Nanobody side-chain changes against ATP synthase Factor B

The target is subunit s (Factor B) of the mitochondrial ATP synthase F0 complex from Polyphaga: MLLTRLSHLQRPLIPHTRTLFHWLNIVFNRVDDERRKQVGPDRSCAEWLLRNGAHVKWEHCNEFLTDYNKLPSDRIRLHIVEVNASEASIMHYGFDHFVGCEHIRKIIFHKCYYLENEALKGLSVLKNSLLYLQITECLNITEPGLSHLNALNNLKELILADLPYVKEREKIVDKLQHGLPHCTIQFH

The starting binder is a nanobody, numbered sequentially along its chain: QVQLVESGGGLVQPGGSLRLSCAASGFSSSTWSRLPLGWFRQAPGQGLEAVAAILVNSGGTYYADSVKGRFTISRDNSKNTLYLQMNSLRAEDTAVYYCAADNRGLPPDDEDSQYWGQGTLVTVSS

The two are predicted to dock like this:
Amino acid sequence: MLLTRLSHLQRPLIPHTRTLFHWLNIVFNRVDDERRKQVGPDRSCAEWLLRNGAHVKWEHCNEFLTDYNKLPSDRIRLHIVEVNASEASIMHYGFDHFVGCEHIRKIIFHKCYYLENEALKGLSVLKNSLLYLQITECLNITEPGLSHLNALNNLKELILADLPYVKEREKIVDKLQHGLPHCTIQFH
Amino acid sequence: QVQLVESGGGLVQPGGSLRLSCAASGFSSSTWSRLPLGWFRQAPGQGLEAVAAILVNSGGTYYADSVKGRFTISRDNSKNTLYLQMNSLRAEDTAVYYCAADNRGLPPDDEDSQYWGQGTLVTVSS
Repeated sequence: MLLTRLSHLQRPLIPHTRTLFHWLNIVFNRVDDERRKQVGPDRSCAEWLLRNGAHVKWEHCNEFLTDYNKLPSDRIRLHIVEVNASEASIMHYGFDHFVGCEHIRKIIFHKCYYLENEALKGLSVLKNSLLYLQITECLNITEPGLSHLNALNNLKELILADLPYVKEREKIVDKLQHGLPHCTIQFH
Repeated sequence: QVQLVESGGGLVQPGGSLRLSCAASGFSSSTWSRLPLGWFRQAPGQGLEAVAAILVNSGGTYYADSVKGRFTISRDNSKNTLYLQMNSLRAEDTAVYYCAADNRGLPPDDEDSQYWGQGTLVTVSS
């Protein structure tokens, strides 16, 4: 016997709601090719980073820009030199924004919970400028992701910490040190 | 206990306006301000559609193409409230509107990481 209820008072069942927020994060990370053509790679990248909660430091500026709504006029040409992506919602889908950014020397990924192994492969576009990389408390990073960092031939310093799904720390550090013999690597 | 409660739905004529509110309880204001937040809708016989979202504080906003320029999402962190201002309403905006908050990406991550309201009906009709 089917029981009929007054359904206007029931909470709806919404399956796959995690995929909807995941999809929204992808949308926030996509490259807008028309905007990038209009404003150039550094400005397009800064818009992406700030939109997703990351902070940027401009060449010749001492302060990080932290608020998307305080971006300067897009007629002003500026170059990103440092990125602090702590707690940012950046994903690998956005890493093509780094193409053409020739001055980024330092990146901090701290508590980047949407960052996965594929994103670390995408950092290779910065191999000519990136000197310092920190990856700390990024809960979705594993050894295969870290192995991509061998492409960063100019990297001087690599800070790794609080990566709970990296099980064989000594093995991955040895592999990275062979590929980056001049890099100081710390895994805390 | 976390709860999200929508209000502000109703019957309105085409071209009219409504403001939806989503009141949250069980969050501190500092936790609320860090959550990805969104408005979603489901029209009769349709799947669930994302309408507008704020994924980070001080970041950008998302709007579906069908609502850009007409709808405005905002939040008041001191009141743990999310808003949707809906202007220039059209018949195709008729739907049940849901408020949602996603706790994914915040430690500790667990099974109860998303919160949804019960929905509020918006009907746009002459």

Everything said here about structures and binding comes from computational predictions, not from measurements.

1. The first change is P36R, in CDR1, where the binder's proline rests against target F21. The design is predicted to bind far more tightly than the start and becomes the running best. The pose shifts, and the arginine lies along target L24, N25 and F28, with a hydrogen bond to N25. CDR2 rearranges too: binder A53 reaches target F28, binder L55 trades target L24 and N25 for R51, and binder N57 hydrogen-bonds to the backbone of target L50. The likely reason for the gain is reach, since a long side chain can cover surface that proline's compact ring cannot.

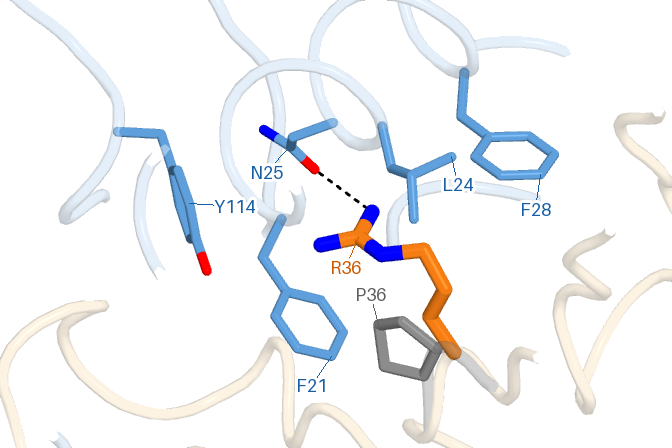
P36R with target F21, L24, N25, F28 and Y114 in blue, the old side chain in gray and the new one in orange, and the old binder laid onto the new pose. Dashes in these pictures mark polar contacts in a single prediction; the text follows the consensus of the predictions, so the two can differ.

2. With R36 in place, T61S removes a methyl group from a CDR2 threonine that only grazes target F28. The result is expected to be a much weaker binder, so T61 stays. Serine grazes F28 as well, but the pose moves: binder N57 loses its hydrogen bonds with target L50 and N69, and binder S58 comes away from target Y68. The branched threonine may help hold CDR2 in shape, which would let it matter with so little direct contact.

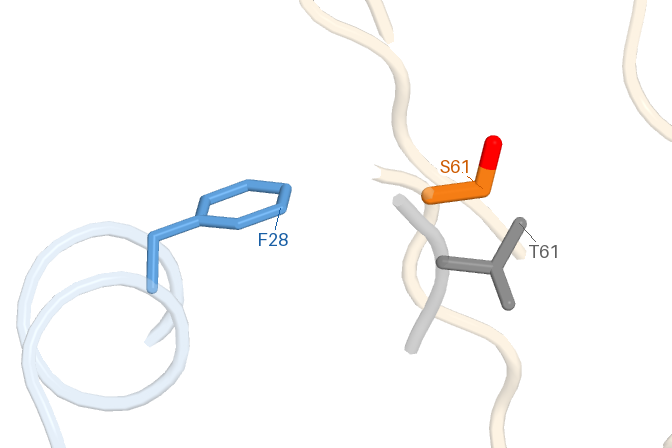
T61S beside target F28.

3. P108F replaces a CDR3 proline that sits against target Y114. This change is predicted to destabilize the complex severely and is dropped. In the shifted pose, the phenylalanine meets target R18 instead, while binder Y62 loses its contact with target F28. Proline both stiffens a loop and fits well against aromatic rings, and the larger, more mobile side chain probably gives up both advantages.

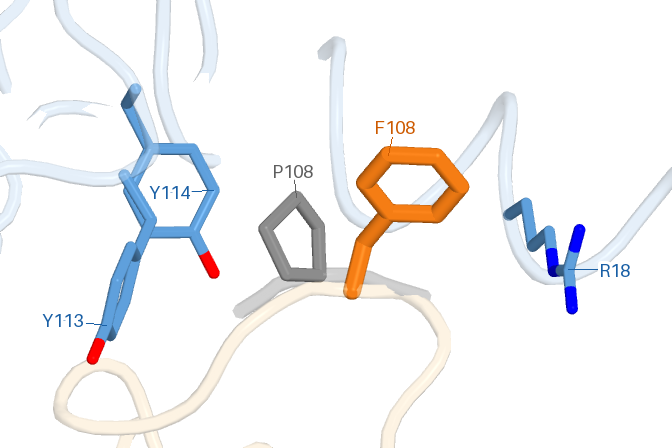
P108F with target R18, Y113 and Y114.

4. Binder A100, in CDR3, touches target F21, and A100F swaps its methyl group for an aromatic side chain. The design is predicted to bind more weakly than the running best, so alanine is kept. The new ring reaches both F21 and L24 on the target, but the pose shifts, binder F40 and A53 lose L24, and binder R36 no longer lies against target N25. Despite some new CDR2 contacts, the extra bulk seems to displace neighbors that already cover this patch.

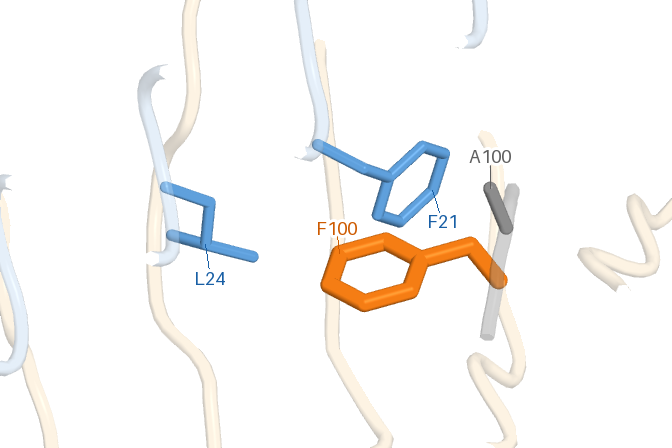
A100F next to target F21 and L24.

5. D102L puts leucine in place of a CDR3 aspartate that also lies against target F21. The change is predicted to be strongly deleterious and is not carried forward. Leucine keeps the F21 contact, and the altered pose even adds a hydrogen bond from binder R36 to target N52, so the contacts do not explain the loss. One possibility is that the aspartate's charge helps balance the nearby binder R36.

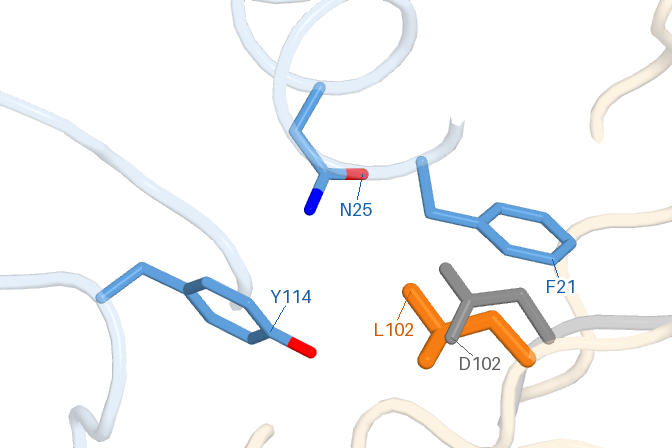
D102L with target F21, N25 and Y114.

6. Y62L changes a CDR2 tyrosine that spans target W23, L24, V27 and F28. A far weaker binder is expected, and the running best keeps its tyrosine. Leucine reaches only V27 and F28. As the pose shifts, binder L55 also loses target F28, and binder N57 loses its bond to the backbone of target L50. This patch apparently needs the breadth of the aromatic ring as well as hydrophobic character.

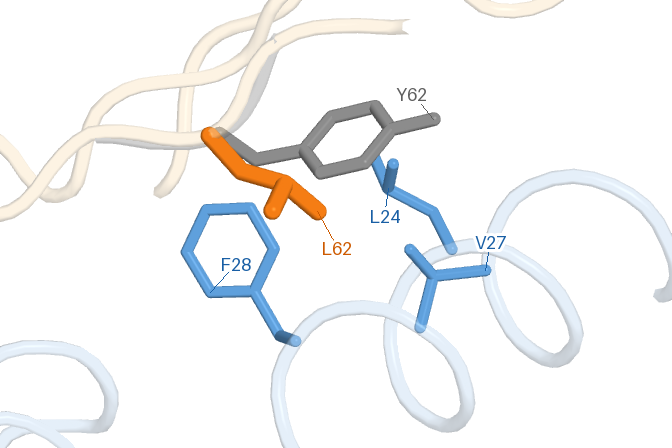
Y62L with target L24, V27 and F28, the old binder laid onto the new pose.

7. G60A adds a methyl group to a CDR2 glycine that lies just within reach of target F28. It is predicted to be neutral, leaving the running best as it is. Alanine makes fuller contact with F28, and the other contacts hold. The position seems to have room for a methyl, but so small an addition probably contributes little.

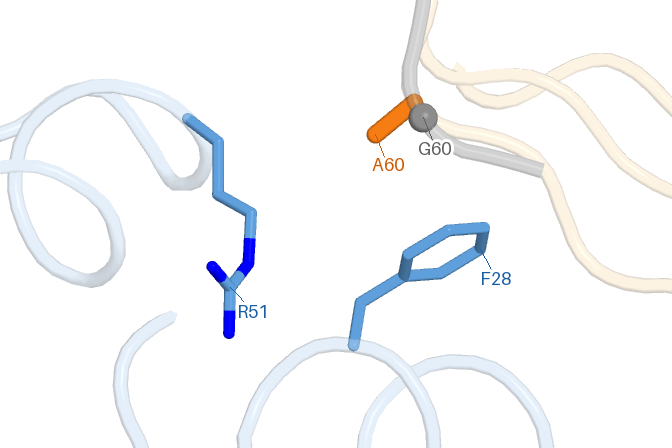
G60A near target F28 and R51.

8. R36M returns to CDR1, where the arginine lies along target L24, N25 and F28 and hydrogen-bonds to N25. The change is predicted to stabilize the complex, and this design becomes the running best. Methionine gives up the hydrogen bond but still touches those residues, and it recovers the contact with target F21 that proline had. Elsewhere, binder R104 gains a hydrogen bond to target N52. Taken together, proline, arginine and methionine suggest that the site rewards a long, flexible side chain, and that an uncharged one better suits its mostly nonpolar surface.

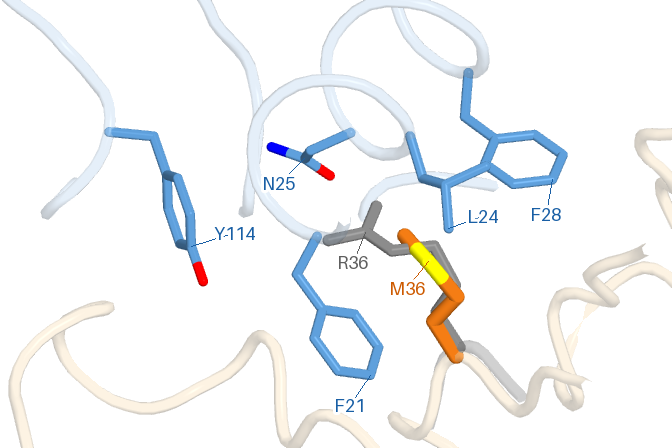
R36M among target F21, L24, N25, F28 and Y114.

9. Now on the M36 background, D102F places an aromatic ring where the CDR3 aspartate touches target F21. Predicted binding is about the same, so aspartate stays. Phenylalanine contacts target F21 and Y114, but binder A100 loses F21, and the gains and losses may cancel. Given the outcome for leucine, either the shape of the replacement matters or the aspartate is more dispensable once binder R36 is gone. The two designs differ in background, so they cannot settle which.

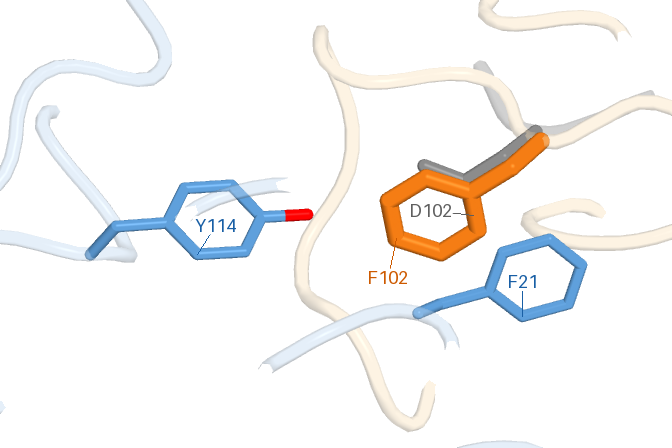
D102F with target F21 and Y114.

10. E111V exchanges a CDR3 glutamate that has no consistent target contact for a small hydrophobic residue. The change is predicted to be neutral and is not kept. Valine finds no lasting partner either, and a new hydrogen bond from binder R104 to target N25 brings no evident benefit. This position probably lies too far outside the interface for the swap to count.

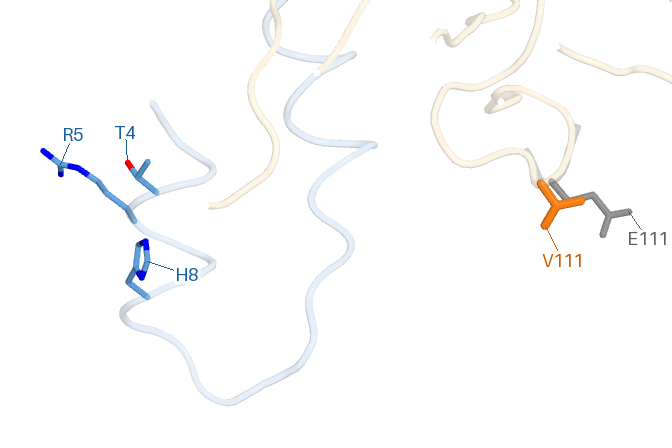
E111V with target T4, R5 and H8.

11. D109G removes the side chain of a CDR3 aspartate that just brushes target R18. The design is expected to bind about as well as the running best, which stays in place. The pose shifts, but glycine remains in the same marginal contact with R18. Although an aspartate near an arginine might suggest a salt bridge, this pair appears to contribute little.

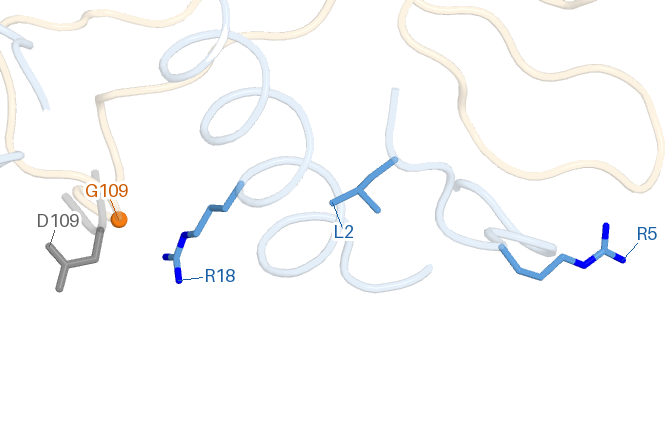
D109G with target L2, R5 and R18.

12. In CDR1, S33R puts a long, charged side chain in place of a serine that makes no stable contact with the target. It is predicted neither to stabilize nor to destabilize the complex, and serine is retained. The arginine also fails to engage the target, though the bond between binder R104 and target N25 appears again. Extra length presumably helps only where there is target surface to meet it.

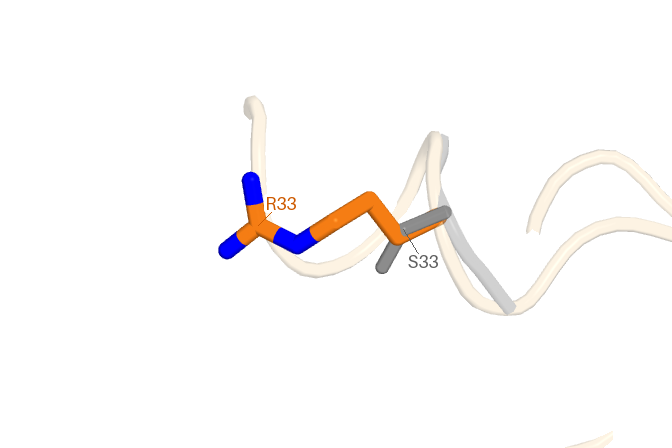
S33R, with no target residue close enough to be drawn.

13. L106I moves the branch point of a CDR3 leucine that lightly touches target Y113 and Y114. No real change in binding is predicted, and the running best stands. Isoleucine makes the same glancing contacts, while binder Q114 picks up a hydrogen bond to target T17. Such a loose fit probably cannot distinguish between the two isomers.

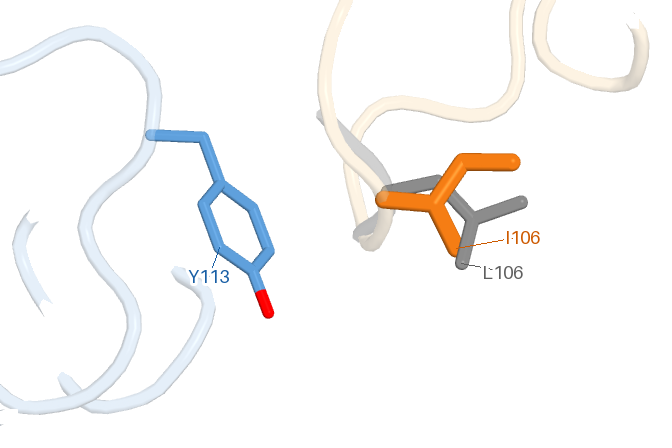
L106I beside target Y113.

14. S58I replaces a small, polar CDR2 residue that nestles against target R51 and Y68. This design is expected to be a weaker binder and is set aside. Isoleucine touches the same residues, but neighboring binder N57 loses its hydrogen bonds to the backbone of target L50 and R51, and binder A53 loses target F28. The bulky, branched side chain likely keeps the loop from seating closely enough to make those bonds.

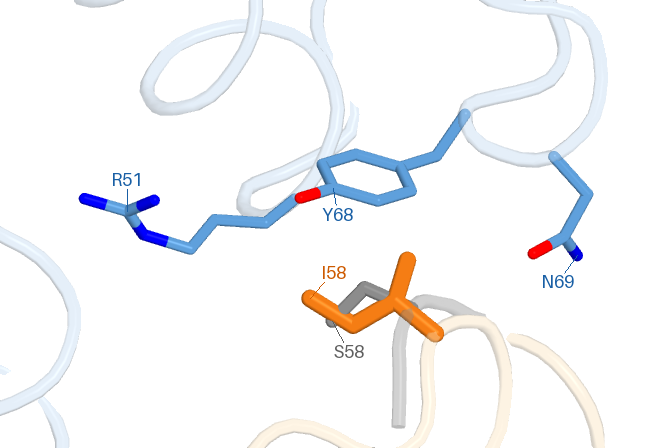
S58I with target R51, Y68 and N69.

15. D109T substitutes threonine for the CDR3 aspartate at the fringe of target R18. The predicted effect is neutral, so the change is not adopted. Threonine also only skims R18. Together with the glycine variant, this suggests that the interface does not depend on a negative charge here.

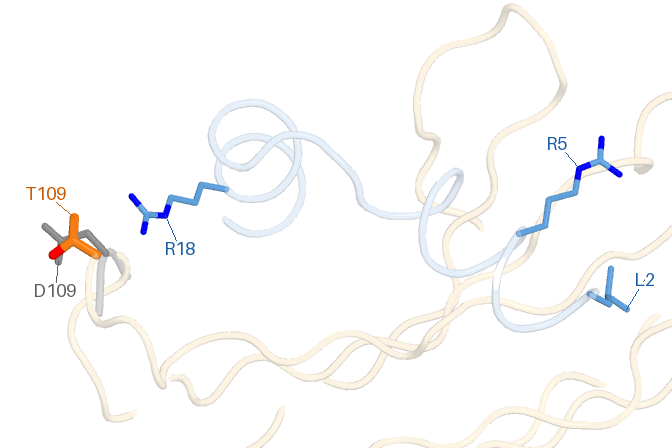
D109T with target L2, R5 and R18.

The best design overall is design 8, which differs from the start only by P36M and is predicted to bind far more tightly, with a confidently modelled interface: QVQLVESGGGLVQPGGSLRLSCAASGFSSSTWSRLMLGWFRQAPGQGLEAVAAILVNSGGTYYADSVKGRFTISRDNSKNTLYLQMNSLRAEDTAVYYCAADNRGLPPDDEDSQYWGQGTLVTVSS

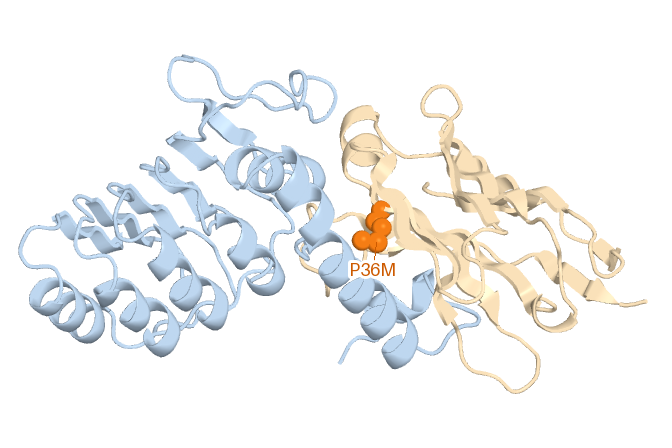
The whole final complex, with the target in pale blue, the binder in pale orange and the changed side chain, M36, as orange spheres.

The predictions favor a binder that covers the largely hydrophobic helical surface formed by target L20, F21, W23, L24, V27 and F28. At binder position 36 they favor a long, flexible side chain, with methionine the best of those tried. Around it, they prefer a broad tyrosine ring at 62 and a small alanine at 100, which leaves room for binder F40 and A53 to reach target L24.

Beside that patch, the favored design uses polar contacts. Binder N57 hydrogen-bonds to the backbone of target L50 and R51, with a small serine next door at 58, and binder R104 bonds to target N52, S89 and the R51 backbone. Binder P107 and P108 rest against target Y113 and Y114. Positions 57, 104 and 107 are never varied, so their roles are inferred from contacts alone.

The predictions argue against added bulk at binder positions 58 and 100, against trimming T61 or Y62, and against phenylalanine at 108. Leucine at 102 is also disfavored, at least alongside R36. The changes tried at binder positions 33, 60, 106, 109 and 111 make little predicted difference. What is favored is fuller coverage of the target helix from F21 to F28 that leaves the CDR2 hydrogen bonds intact.